Nanobody designs against a ParB/Sulfiredoxin domain-containing protein

Target sequence, from unclassified Candidatus Altiarchaeales and possibly a single domain of the protein: MVGERKMKTKKDYIPSPEHFKNLTIFREYPGAFIPKDKVPIDKIKISKKHLDFPNPVDEEEVSYIVNDFCLEGWEPIMIDKDYFLTDGQHRLEAAKRIGLKYIDVIIDNTEQFIQK

Starting nanobody (VHH) sequence: EVQLQASGGGFVQPGGSLRLSCAASGYTRIILVMGWFRQAPGKEREFVSAINVVGSGSTYYADSVKGRFTISRDNSKNTVYLQMNSLRAEDTATYYCAPSHRLGGPYYPEEYDYWGQGTQVTVSS

A model of the two together, with the target as the first chain:
Amino acid sequence: MVGERKMKTKKDYIPSPEHFKNLTIFREYPGAFIPKDKVPIDKIKISKKHLDFPNPVDEEEVSYIVNDFCLEGWEPIMIDKDYFLTDGQHRLEAAKRIGLKYIDVIIDNTEQFIQK
Amino acid sequence: EVQLQASGGGFVQPGGSLRLSCAASGYTRIILVMGWFRQAPGKEREFVSAINVVGSGSTYYADSVKGRFTISRDNSKNTVYLQMNSLRAEDTATYYCAPSHRLGGPYYPEEYDYWGQGTQVTVSS
């Protein structure tokens, strides 16, 4: 790639806006959804079921995120406690294409959560 | 106790439209996904559409319905809708909604916790 040092201005991490840390689900279900910032992207796994089913990843949507990036829409992805992706496949793919190393997540801890 | 009310089915000509709705109540776990499946006589239940009711609200569609069906929800009514346009004879089936307490894998019937009676959609030529 010509201009490899243009990547010196490449960001490793783009924080999600603060309002995504105050979602009503955190208040409605205390302990069931755990926000975690700056999670290494290479720790996030995609289950075989997700890959084997008709892929919901839309190339046009990913390209739109990458080319017309909008910080206000940069919400955390969702993963389970074992770091498998559960929501946000387009944002995860876009993050990889942009060259990010980290992404904000919400951990789905609802299997440990029993509503009485 | 748990109640799933799928409604909005009926008879329609090819090319027509229907809007299905589903409301869930009495469910004690956290609903994370609402899914629509359909079953024609003599066939297995097949995935139609699903929506994550938490997070970004991701939507999922079977290839056979993409561009024709739209899933949505109304948080104020705790209701999920399936807008079905450009209906075809092969869309004839009983349509079921179901809740899931798990994200990831919305395509699989075994991931869903309860099934109601469904609503009949008949597309006749």

Both chains are numbered sequentially, without an antibody numbering scheme. In the starting model, the binder's CDR1 lay against target Y29, F33, T110 and F113. CDR2 touched target F33 and M78 and hydrogen-bonded to target E75, D87 and R91. CDR3 reached target M78, T86, K49 and F53, the last shared with the binder's framework residue F47.

Nothing here was measured: every structure was modelled, and every effect on binding was computed from the modelled interface. All replacements were in the binder, and each design was made from and compared with the best one so far, called the parent.

Design 1. The L32->I, N52->L variant was predicted to be strongly detrimental. In the parent, L32 in CDR1 rested against target F33 and T110, and N52 in CDR2 hydrogen-bonded to target D87. The variant could not be placed reliably. Leucine has no side-chain donor for an aspartate, and isoleucine branches closer to the backbone, so either replacement could have been responsible.

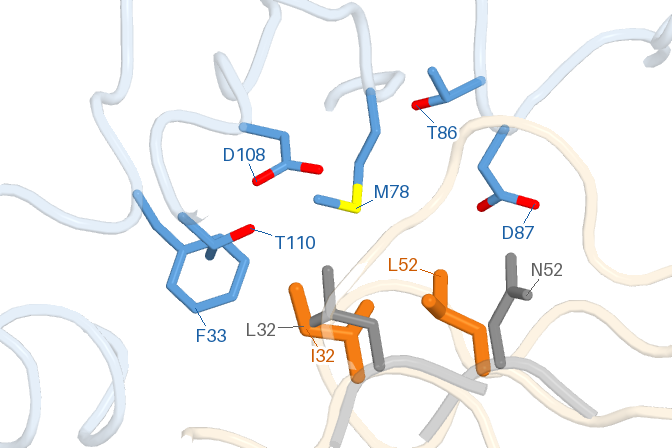
L32->I and N52->L near target F33, D87 and T110, with old side chains gray, new ones orange and target residues blue. Here and below, any dashes link polar atoms that lie close in one sampled model; the text goes by what most predictions agree on, which may be fewer bonds.

Design 2. With N52->K and Y107->F, predicted target binding was diminished, and the binding mode became uncertain. Lysine could in principle pair with target D87, but may have been too long to stand in for asparagine. In CDR3, Y107 had leaned on target F53, and phenylalanine kept the ring while dropping the hydroxyl.

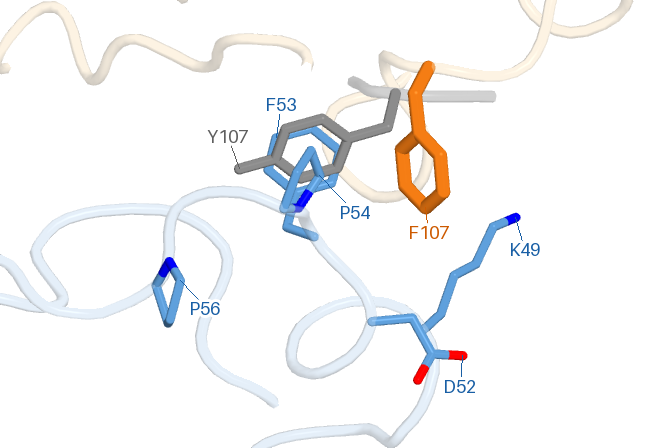
Y107->F beside target K49, D52, F53 and P54.

Design 3. The computed effect of S56->Y and E110->Q on binding was severely detrimental. No trustworthy complex emerged. Binder S56 in CDR2 had hydrogen-bonded to target E75, D87 and R91, whereas binder E110 in CDR3 only grazed target K49. A large ring crowding the serine's polar niche seemed the likelier cause.

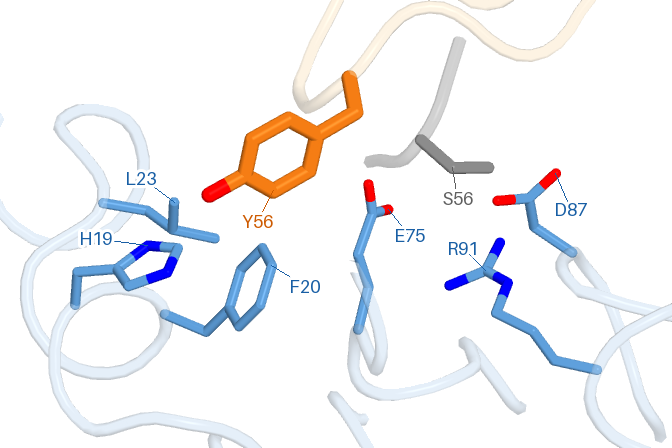
S56->Y with target E75, D87 and R91.

Design 4. The N52->Q, S58->Y variant scored as detrimental to predicted binding. Both original CDR2 side chains had hydrogen-bonded to target D87, and with both replaced the model found no convincing placement. Glutamine kept the amide but held it one carbon farther out, possibly beyond the right position.

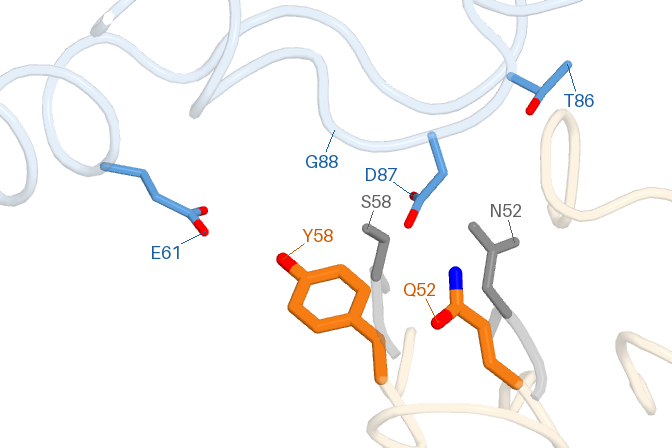
N52->Q and S58->Y around target E61, T86 and D87.

Design 5. In the S58->Y, G105->N mutant, modelled target binding was enhanced. Y58 traded the serine's bond to target D87 for one to target E61, and lay against target H90. In CDR3, where G105 had made no steady contact, N105 hydrogen-bonded to the backbone of target K49. Binder framework residue Y60 also met target N55. Either replacement could have supplied the gain, but tyrosine evidently fitted at 58 in this setting, casting suspicion on N52->Q in design 4. This design became the parent.

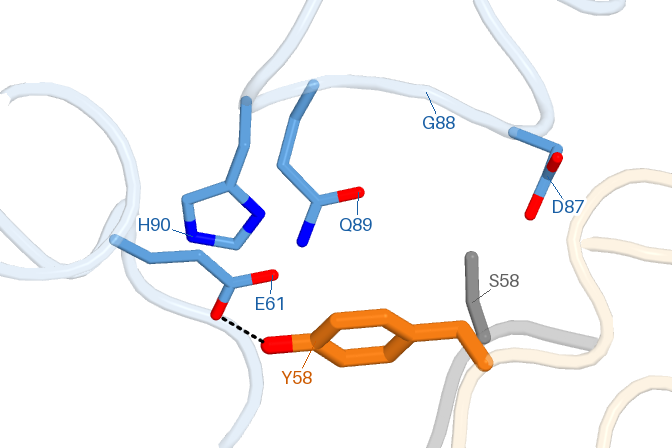
S58->Y among target E61, D87 and H90.

Design 6. The predicted effect of I30->V and L103->M on binding was neutral. V30 in CDR1 kept the isoleucine's contacts with target Y29, T110 and F113 and added target F33. M103 in CDR3 stayed on target M78 but exchanged target T86 for D87. Binder V54 and Y58 also settled against target I25 and E61, respectively. These similar hydrophobic side chains apparently did much the same job, and the parent was kept.

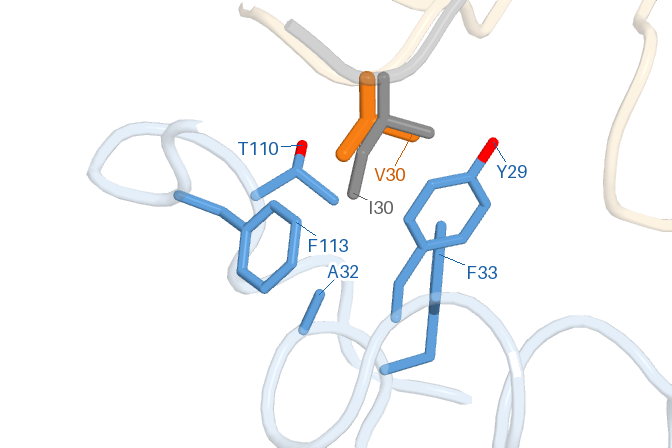
I30->V with target Y29, F33, T110 and F113.

Design 7. The Y27->I, I30->V variant received a detrimental prediction. Neither residue at CDR1 position 27 touched the target steadily, and V30 retained the isoleucine's partners. Elsewhere, binder K77 gained a salt bridge to target E28, while binder N105 lost its bond to the target K49 backbone. Since valine had been tolerated in design 6, Y27 may have helped shape the loop; the local contacts did not explain the loss.

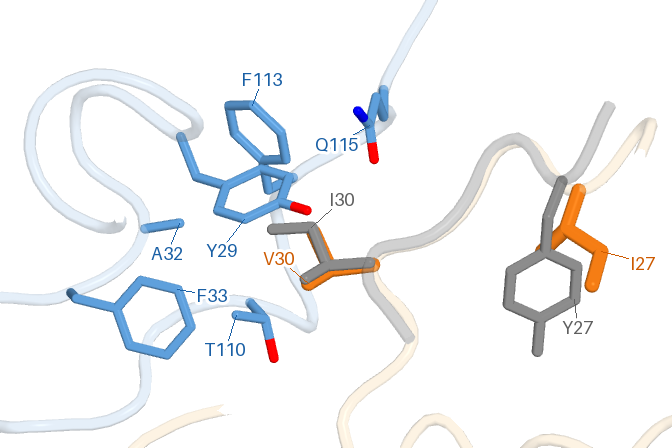
Y27->I and I30->V near target Y29, F113 and Q115.

Design 8. With L32->W and N105->S, computed target binding was greatly diminished, and no dependable pose was found. Tryptophan may have been too bulky for the leucine's place against target F33 and T110. Serine may also have been too short to reach the target K49 backbone as asparagine had.

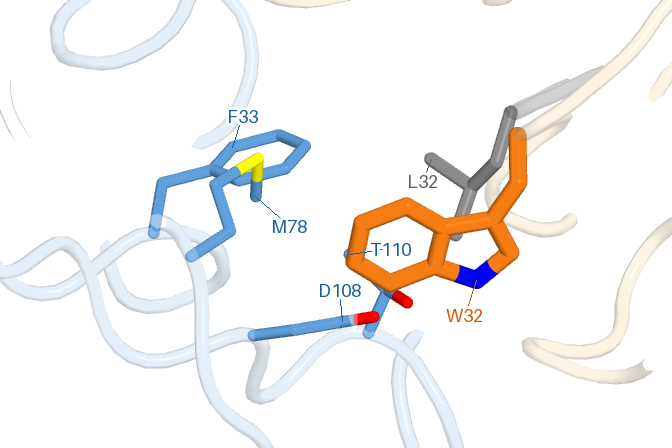
L32->W, laid onto the parent's pose, with target F33, M78, D108 and T110.

Design 9. The effect of L32->S and H101->T on binding was predicted to be highly detrimental. The model could not settle on a complex. H101 in CDR3 had only brushed target T110, so the loss of the leucine's hydrophobic surface against target F33 and T110 was the more obvious suspect.

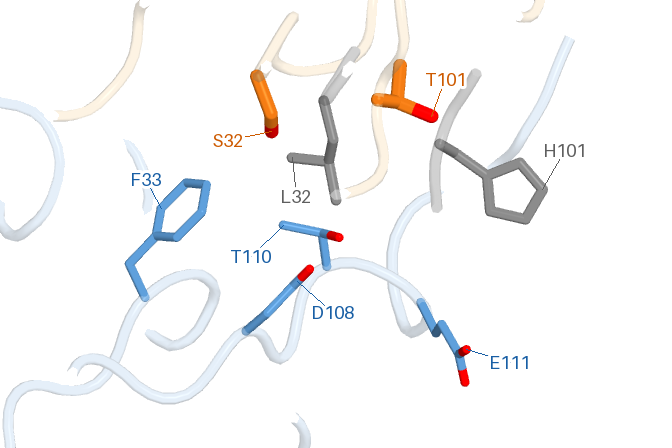
L32->S and H101->T near target F33 and T110.

Design 10. The S56->D, Y58->E variant was computed to be strongly detrimental. In the parent, S56 hydrogen-bonded to target E75 and D87, and Y58 to target E61. The variant's placement was unreliable, plausibly because the new carboxylates faced an already acidic surface. The ring that had rested on target H90 was gone as well.

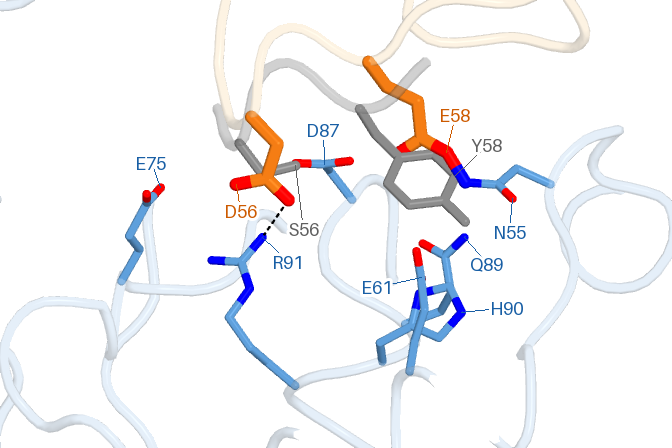
S56->D and Y58->E with target E61, E75, D87 and H90.

Design 11. In the V54->M, Y107->N mutant, expected target binding was sharply diminished, with no credible pose. V54 in CDR2 had nestled against target F33 and M78, where a longer methionine may not have fitted. Asparagine also removed the ring of Y107, which in this parent lay on target P54. The two effects could not be separated.

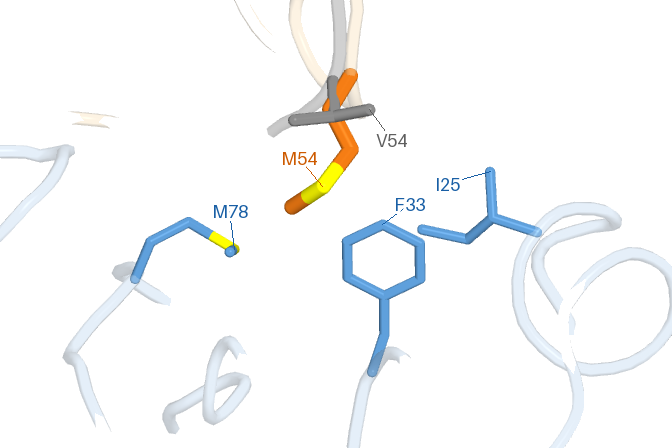
V54->M beside target I25, F33 and M78.

Design 12. The modelled effect of I30->L and L103->I on binding was very detrimental, and left the binder's position in doubt. I30 had contacted target Y29, T110 and F113, and L103 target M78 and T86. Both replacements merely moved a branch point, suggesting that shape mattered as well as hydrophobicity at one or both sites.

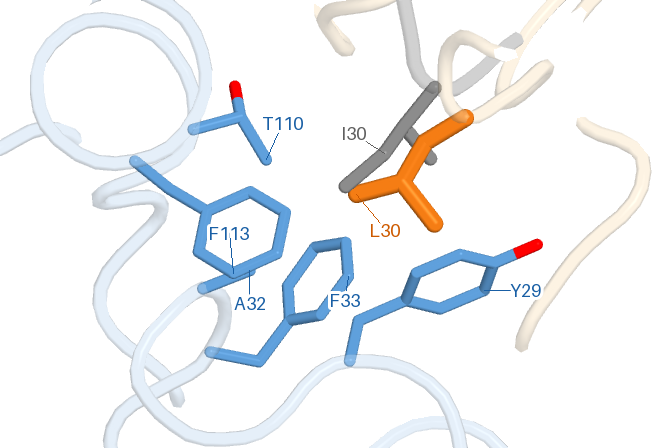
I30->L with target Y29, F33, T110 and F113.

Design 13. The Y58->S, G104->I variant was predicted to be detrimental. S58 regained its bond to target D87 but gave up target E61 and H90, and binder S56 lost its backbone bond to target D87. In CDR3, G104 had skimmed target H50 and N55, while I104 made no steady contact. Binder N105 newly touched target F53. The result was consistent with a useful tyrosine at 58, though isoleucine may have shared the blame.

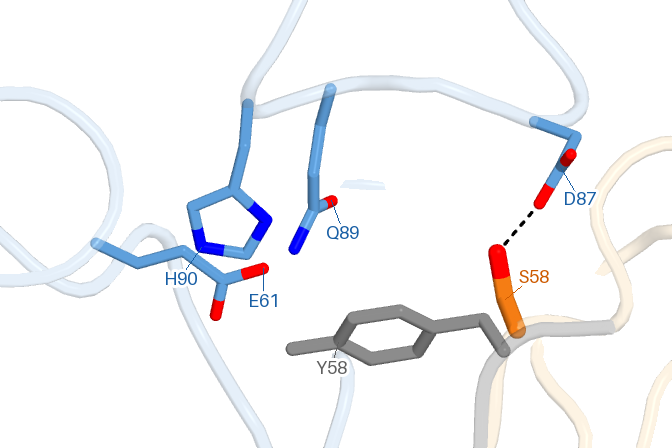
Y58->S among target E61, D87 and H90.

Design 14. With G104->D and Y107->G, predicted target binding was greatly enhanced. Unlike the glycine, D104 hydrogen-bonded to target H50 through both backbone and side chain; a carboxylate is a good acceptor for a histidine NH. G107 kept only a glancing contact with target P54, and binder Y58 drew against target E61. The new bonds were the most visible explanation, although glycine may also have let CDR3 adjust. The dispensable ring at 107 pointed to the other replacements in designs 2 and 11. This design became the parent.

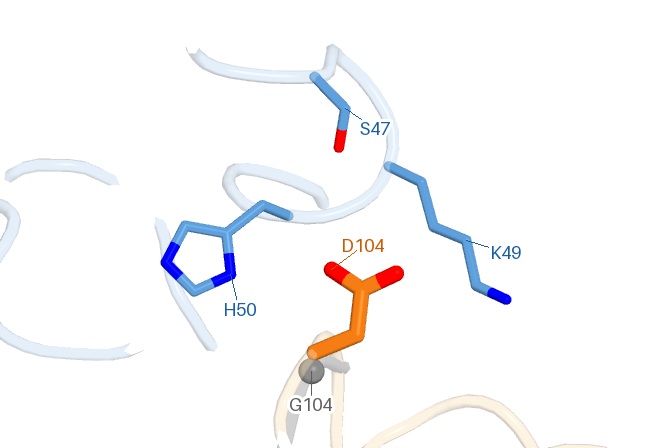
G104->D next to target S47, K49 and H50.

Design 15. The computed effect of R29->S and I30->L on binding was severely detrimental. Binder R29 in CDR1 had hydrogen-bonded to the backbone of target E111, whereas serine made no steady contact. L30 kept target Y29 and T110 but swapped F113 for F33. The backbone bond from binder T28 to target Q115 disappeared, as did the packing of binder V54 on target F33 and binder E111 on target K49. New contacts with target I25 and I114 apparently did not compensate for a loosened CDR1.

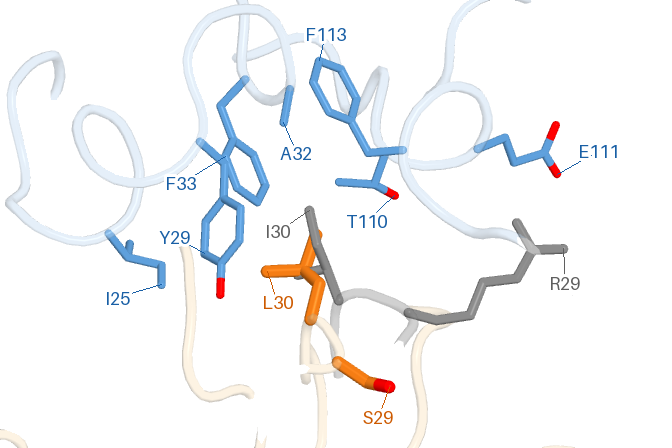
R29->S and I30->L near target Y29, F33, E111 and F113.

Design 16. The I30->V, L32->N variant scored as strongly detrimental to predicted binding, and could not be positioned with confidence. V30 had earlier preserved the contacts with target Y29, T110 and F113. The likelier problem was a polar amide replacing leucine against the ring of target F33.

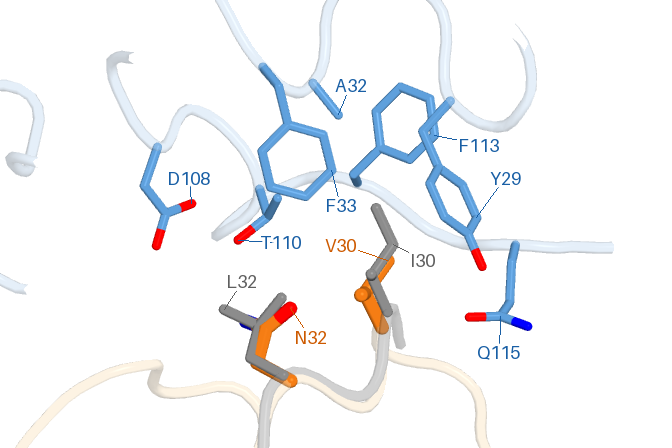
I30->V and L32->N, laid onto the parent's pose, with target Y29, F33, T110 and F113.

Design 17. In the T28->A, N105->R mutant, modelled target binding was much diminished. A28 in CDR1 kept the backbone-to-backbone bond with target Q115. N105 had hydrogen-bonded to the backbones of target K49 and D52; arginine lost those bonds and brought a positive charge close to that lysine. Binder D104 lost its backbone bond to target H50, binder Y108 its bond to target D52, and binder E111 its packing against target K49. Repulsion and bulk at 105 probably disturbed the loop.

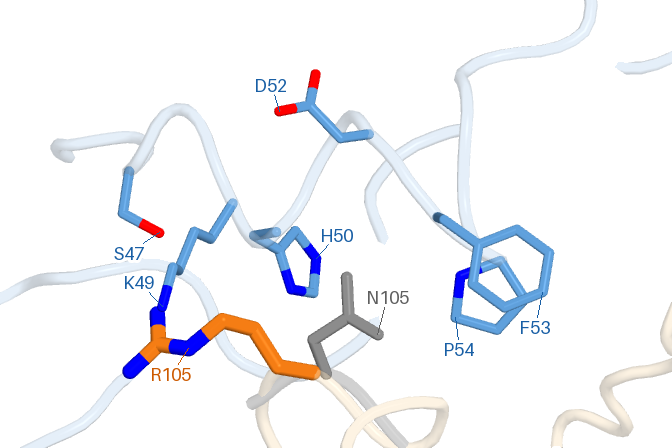
N105->R with target K49, H50 and D52.

Design 18. The predicted effect of D104->I and N105->G on binding was strongly detrimental. I104 rested against target H50 without the aspartate's hydrogen bonds. G105 scarcely reached target K49 and lost the bonds to the target K49 and D52 backbones. Nonpolar contact appeared to be a poor substitute for this polar network.

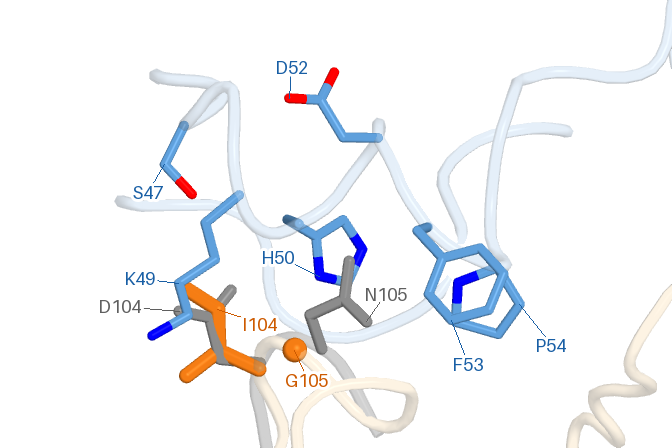
D104->I and N105->G near target K49, H50 and D52.

The best overall was design 14, carrying S58->Y, G104->D, G105->N and Y107->G. It was predicted to bind far better than the starting nanobody, with a confidently modelled interface.

Final sequence: EVQLQASGGGFVQPGGSLRLSCAASGYTRIILVMGWFRQAPGKEREFVSAINVVGSGYTYYADSVKGRFTISRDNSKNTVYLQMNSLRAEDTATYYCAPSHRLDNPGYPEEYDYWGQGTQVTVSS

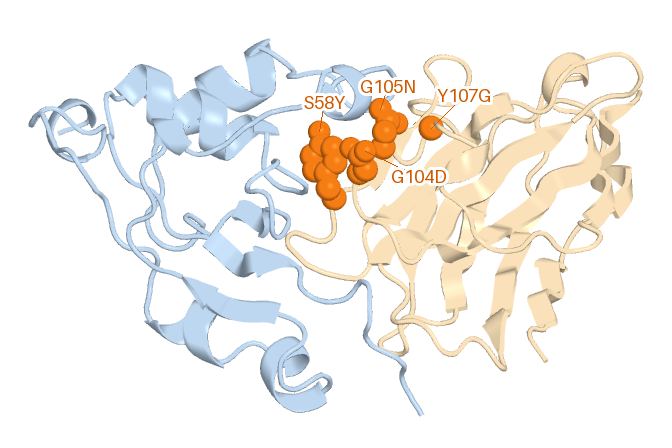
The whole final complex, with the target pale blue, the binder pale orange and side chains that differ from the start as orange spheres.

Because replacements came in pairs, preferences at single positions remained inferences. On the hydrophobic patch, the predictions favored closely fitting aliphatic binder residues: isoleucine or valine at 30 against target Y29, T110 and F113, leucine at 32 against target F33, valine at 54 against target F33 and M78, and leucine or methionine at 103 against target M78. Binder R29 and the backbone of binder T28 tied CDR1 to the target's E111 and Q115 backbones.

On the acidic patch, the predictions favored neutral hydrogen-bond donors: binder N52 and S56 for target D87, and binder Y58 for target E61 and H90. Along target K49 to P54, they favored short polar side chains, with binder D104 bonding to target H50 and binder N105 to the target backbone. Binder Y108 and E111 flanked target K49, binder F47 covered target F53 and P54, and glycine sufficed at binder position 107.

The predictions argued against leucine at binder position 30, every replacement tried at 32 or 52, bulk at 54 or 56, acidic residues at 56 and 58, isoleucine at 104, and a positive charge at 105 beside target K49.